Biochemist: The target is a bacterial protein containing a domain like the C-terminal domain of transcriptional coactivator p15, or PC4.

Target sequence: MSSTVEDLTIHYEEDGQIIVKELDKEVLTKGAWTTIMFRYQQLDRKTEEYGKDMYTIRRFRKMKGEYRPQSKFNISSPAQARKIIDALEGWLKDVEE

The starting design is a 67-residue minibinder: SSDTFGGFSFEAMREAAKGMSEEELREYARSILREAEKQNNKELIIELELFFLAALAGNPDDYELLS

What is the site like?

Structural biologist: It spans the target's strands, including W33, R59 and the stretch around F73, and a helix bearing W91. The binder meets it mainly with its third helix and a short strand flanked by loops. All the structures and binding changes here are computed, not measured.

Biochemist: What does E43Q + L65R + L66V do to the starting binder?

Structural biologist: It is predicted to improve binding, and becomes the working design. Q43 still lies against target W33, with a hydrogen bond to target R59 replacing the salt bridge. V66 keeps leucine's contacts along target P69 to K72, and position 65 remains peripheral. Binder E64 gains a hydrogen bond to target N74, while binder Y63 leaves target F73. No single substitution can be credited.

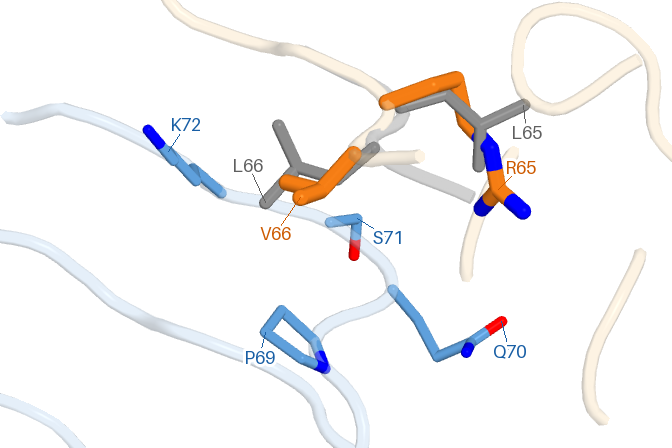
L66V and L65R beside target P69 to K72, with old side chains gray, new ones orange and target residues blue. Dashes in these pictures mark polar contacts in a single prediction; only those that persist from model to model count as bonds in the text.

Biochemist: And L50I + L53T?

Structural biologist: That variant is far less likely to bind, by the model, and has no reliable placement. Both leucines rest on target F73 in the working design. Isoleucine and threonine branch close to the backbone, and threonine is polar, so they may cover the ring poorly.

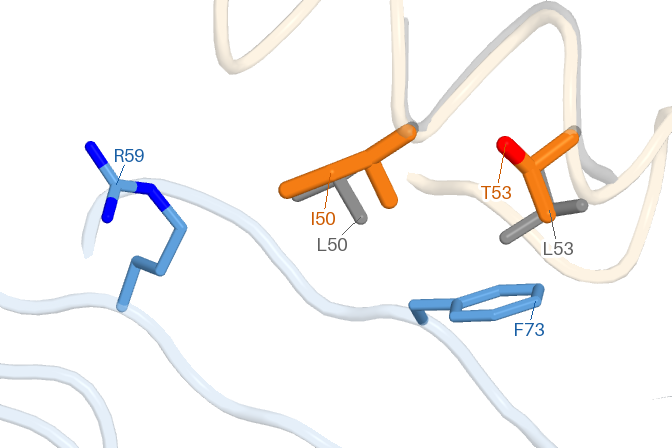
L53T and L50I with target R59 and F73.

Biochemist: What about Q43W + L50G + R65Y?

Structural biologist: It is predicted to bind much worse, and its position is uncertain. Tryptophan is unlikely to reproduce Q43's hydrogen bond to target R59, and glycine removes the side chain touching target F73. Either could outweigh a change at the peripheral 65.

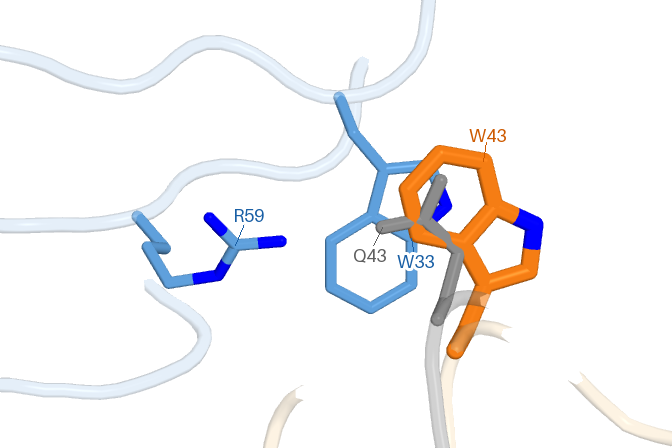
Q43W with target W33 and R59.

Biochemist: How does F5L + I46F fare?

Structural biologist: The modelled interaction gets weaker. F46 lies against target R59 as isoleucine does, but L5 fails to keep the contact that F5, in a binder loop, makes with target W33. Losing that aromatic pairing is a plausible cost.

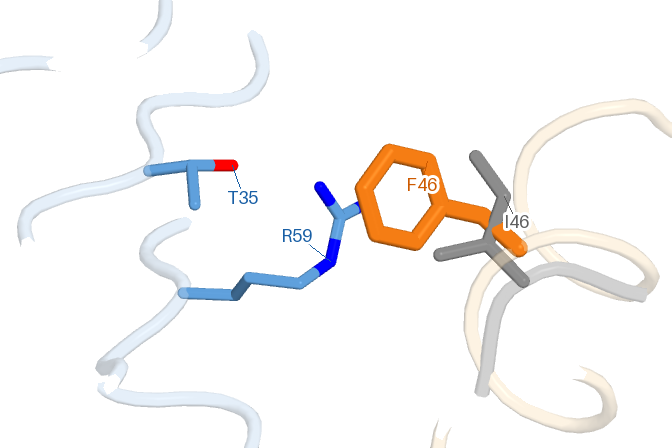
I46F with target T35 and R59.

Biochemist: What happens with A54G + R65L?

Structural biologist: The pair is predicted to strengthen binding greatly, and this is now the working design. G54 only grazes target F73, where alanine presses against it. Binder L53 gains target I84 and L88, and binder L56 gains target W91, although L50 loosens from F73 and E64 loses its bond to N74. Removing a methyl group may let the helix settle against the target's hydrophobic residues. The restored L65 stays peripheral, but its share isn't isolated.

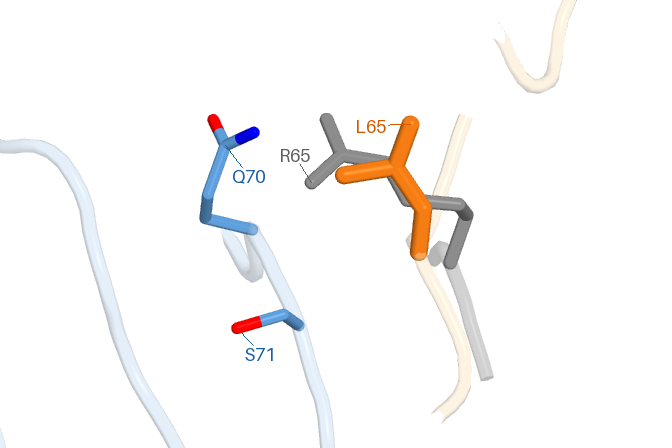
R65L with target Q70 and S71.

Biochemist: From there, L50I + L56Y?

Structural biologist: It is predicted to impair binding severely. I50 actually makes firmer contact with target F73, but Y56 loses leucine's contact with target W91. The larger, more polar tyrosine may not fit beside that ring.

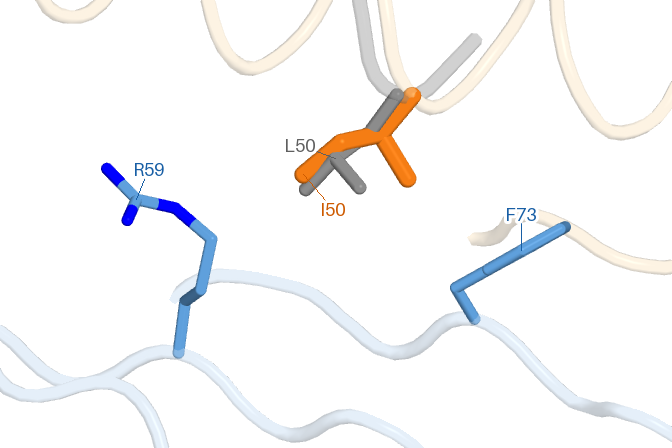
L50I with target R59 and F73.

Biochemist: And I46M + L53M?

Structural biologist: The modelled interaction gets far weaker, with no dependable arrangement. Binder I46 leans on target R59, and L53 nestles among target F73, I84, L88 and W91. Methionine is hydrophobic too, so shape or added flexibility may be the difficulty.

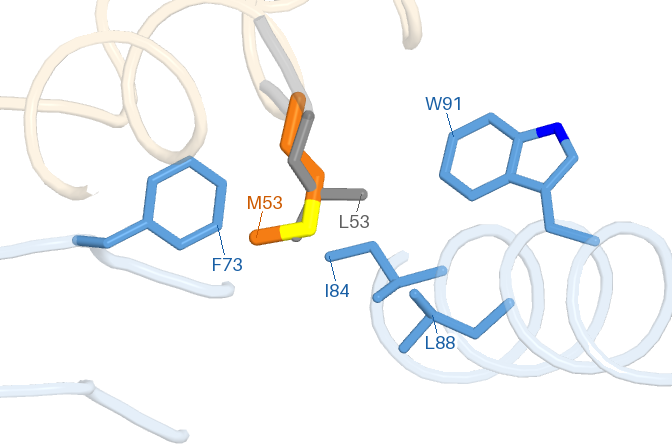
L53M with target F73, I84, L88 and W91.

Biochemist: What comes of I46D + E64S + L65S?

Structural biologist: By the model, it is much less likely to bind, and its placement is unresolved. Aspartate might attract target R59, but gives up isoleucine's nonpolar surface. Binder E64 lies against target K72 and pairs with its backbone; serines could weaken both that packing and the binder's short strand.

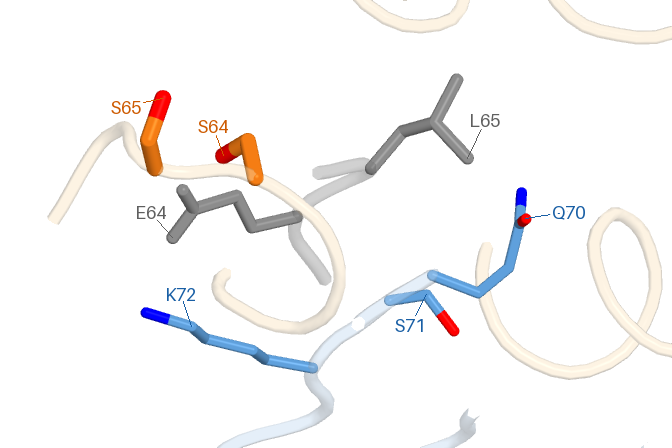
E64S and L65S, with the variant laid onto the earlier design's pose, beside target Q70, S71 and K72.

Biochemist: How about E47D + L56K + V66H?

Structural biologist: This variant is predicted to bind far worse and cannot be positioned reliably. Binder E47 forms a salt bridge with target R59 and a hydrogen bond to target S71, which the shorter aspartate may not reach. Lysine also puts a charge by target W91, and histidine replaces the compact valine along target P69 to K72.

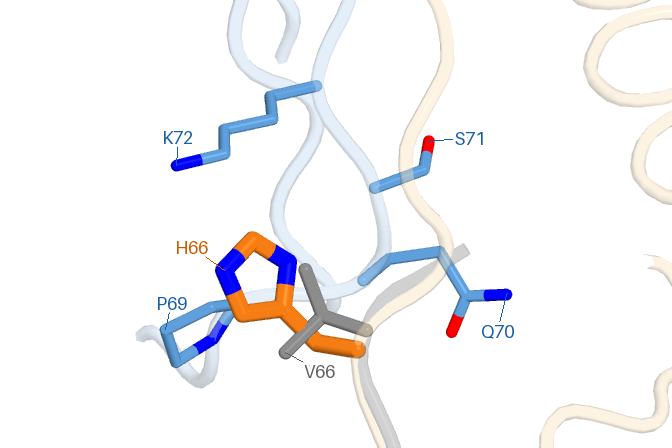
V66H with target P69, Q70, S71 and K72.

Biochemist: And Q43W + L56W + E64Y?

Structural biologist: Together they are predicted to weaken binding sharply, leaving the docking uncertain. Large rings replace side chains that already meet target W33, W91 and K72, respectively, so crowding is one possible explanation.

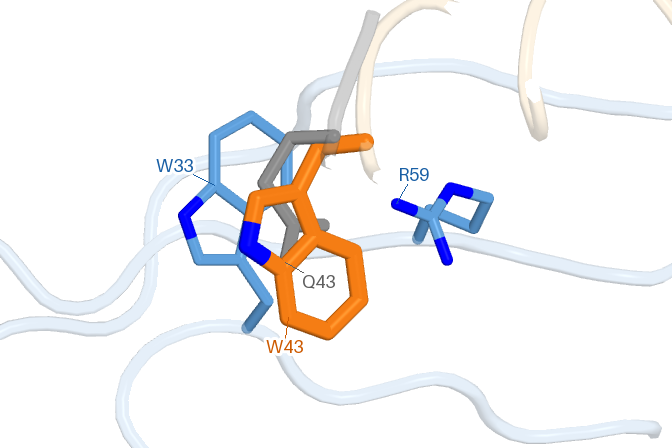
Q43W with target W33 and R59.

Biochemist: What does R26W + E47R + L65F do?

Structural biologist: It makes binding far less likely, by the model, and no trustworthy complex emerges. Binder R26 and L65 only skim the target, whereas E47 pairs with target R59. Reversing that charge would be expected to cause repulsion, though the other substitutions may contribute.

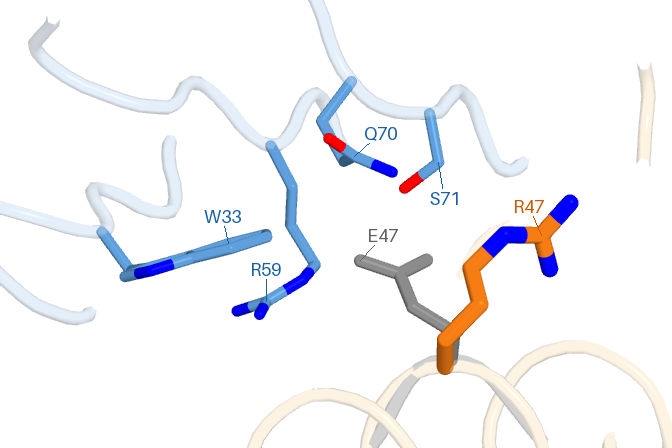
E47R, with the variant laid onto the earlier design's pose, beside target W33, R59, Q70 and S71.

Biochemist: What about R26W + I46L?

Structural biologist: The modelled interaction is much weaker. Yet W26, on the binder's second helix, now rests against target W91, and L46 still meets target R59. Binder D62 and Y63 gain contacts with target N74 and F73, while E64 stops leaning on target K72. These contacts don't explain so large a drop.

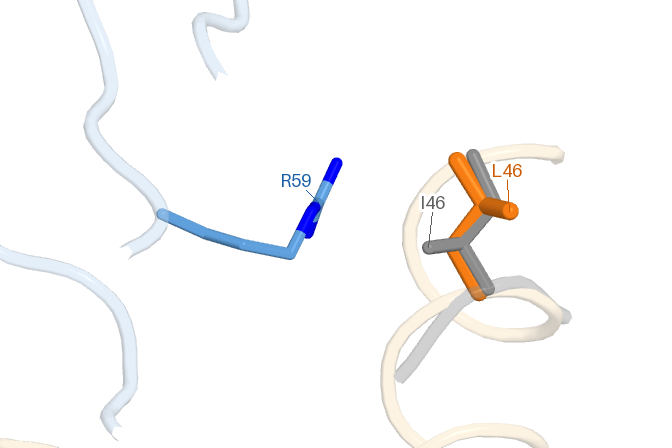
I46L with target R59.

Biochemist: And I46L + E47Q?

Structural biologist: It is predicted to impair binding heavily, with no settled position. Glutamine can hydrogen-bond but cannot form E47's salt bridge to target R59. That may matter, but I46L appears in the previous variant too, so the charge alone can't be blamed.

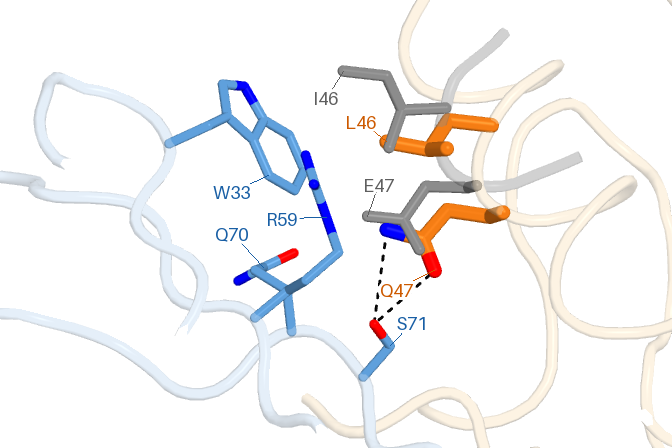
E47Q and I46L with target W33, R59, Q70 and S71.

Biochemist: How does G54I + L65N turn out?

Structural biologist: It is predicted to bind much worse, and the model is unsure where it sits. Isoleucine adds bulk where glycine just brushes target F73, possibly pushing the helix away. Asparagine is also a poor strand former, which could matter at 65 despite its light contact.

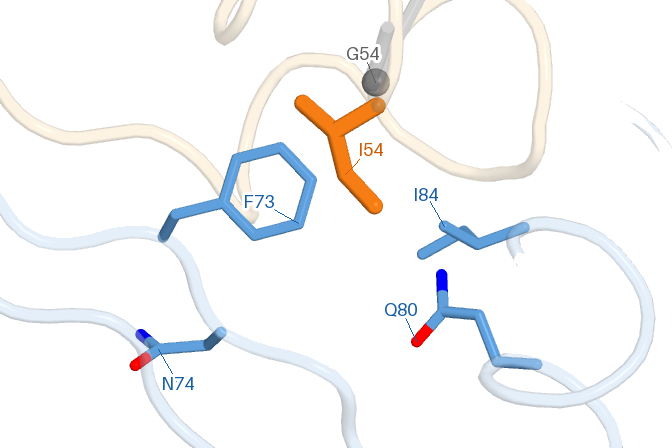
G54I with target F73, N74, Q80 and I84.

Biochemist: What about L50W + D62Q?

Structural biologist: This variant is more likely to bind, by the model, and takes over as the working design. Where L50 only skims target R59 and F73, W50 lies against target I57 and F73, apparently filling available space. Q62, in the loop before the binder's strand, keeps aspartate's contact with F73 and backbone pairing with target N74. It adds hydrogen bonds to N74's backbone and to target Q80. Either substitution, or both, could supply the gain.

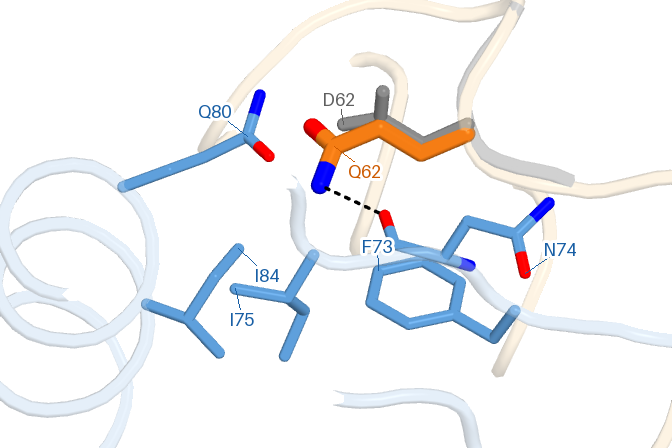
D62Q with target F73, N74, I75, Q80 and I84.

Biochemist: From that design, F5M + A57E?

Structural biologist: The modelled interaction becomes far weaker, and the binder docks differently. M5 meets target Y12 instead of W33, and E57 loses alanine's contact with target I84. A charge is probably unwelcome against that hydrophobic residue.

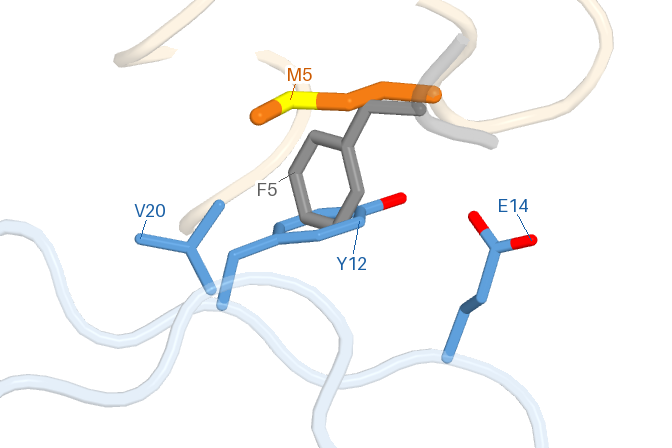
F5M, with the old binder laid onto the new pose, beside target Y12, E14 and V20.

Biochemist: And E47M + L65M + V66L?

Structural biologist: It is predicted to weaken binding greatly, and the placement is unreliable. Methionine cannot reproduce E47's polar bonds to target R59 and S71. That seems the likeliest cause, since 65 is peripheral and leucine at 66 makes the same contacts as valine in the starting design.

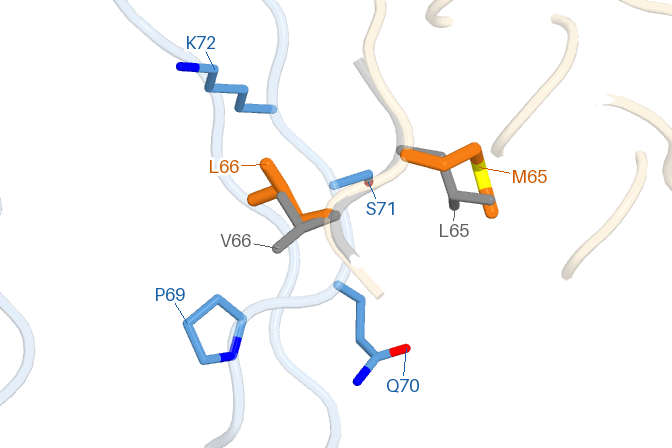
V66L and L65M with target P69, Q70, S71 and K72.

Biochemist: What happens with G54L + N59D?

Structural biologist: Binding is far less likely, by the model, with no clear docking. Leucine again puts bulk next to target F73, consistent with little room at 54. Binder N59 only brushes target Q80, but its new charge could also contribute.

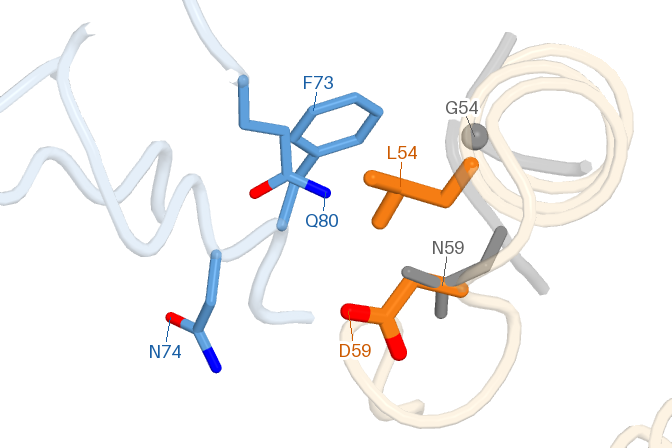
G54L and N59D with target F73, N74 and Q80.

Biochemist: And F5S + A57F + L65A?

Structural biologist: It is predicted to bind far worse. S5 loses target W33, while A65 stays peripheral. F57 reaches target A87 and W91 in place of I84, and binder E64 regains its bond to target N74. However, binder L53 loses target L88 and L56 loses W91, so the new ring may displace existing packing.

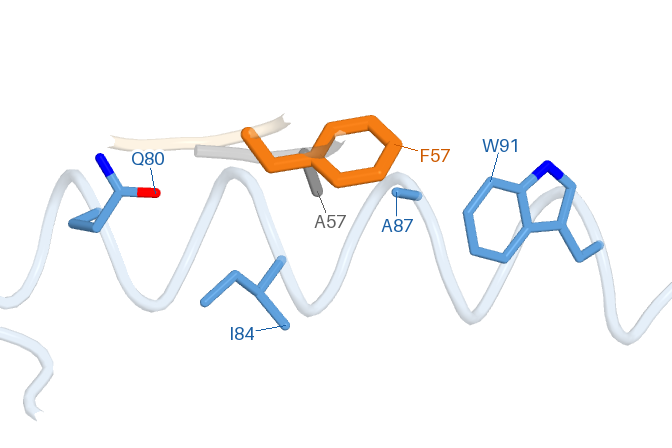
A57F with target Q80, I84, A87 and W91.

Biochemist: Which design is best overall?

Structural biologist: The one carrying E43Q + L50W + A54G + D62Q + L66V, with 65 back at leucine. It is predicted to bind far better than the start, and its modelled interface is confident.

Final sequence: SSDTFGGFSFEAMREAAKGMSEEELREYARSILREAEKQNNKQLIIELEWFFLGALAGNPDQYELVS

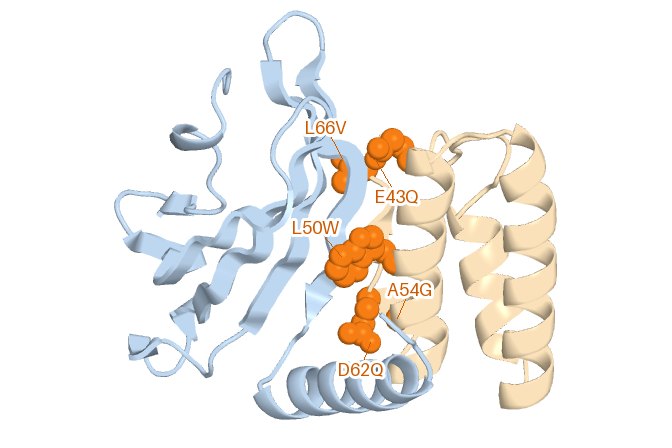
The whole final complex, with the target pale blue, the binder pale orange and side chains that differ from the start as orange spheres.

Biochemist: So what does this target want from a binder?

Structural biologist: The predictions favor a closely fitted hydrophobic helix face: binder W50 against target I57 and F73, L53 among target F73, I84, L88 and W91, and L56 against W91. Small residues go with it, glycine at 54 and alanine at 57.

Around target R59, they favor binder E47 for the salt bridge, I46 for nonpolar contact and Q43 for a hydrogen bond, with the aromatic F5 against target W33. Along the target's strand, binder Q62, E64 and V66 pair with the backbone of N74, K72 and Q70, while Q62 also reaches target Q80.

They argue against bulk at 54, charge or large rings at 56 and 57, and replacing F5, I46, E47 or L53, even conservatively. Since every variant combines substitutions, these preferences are inferred from patterns, and extra contacts alone do not guarantee better predicted binding.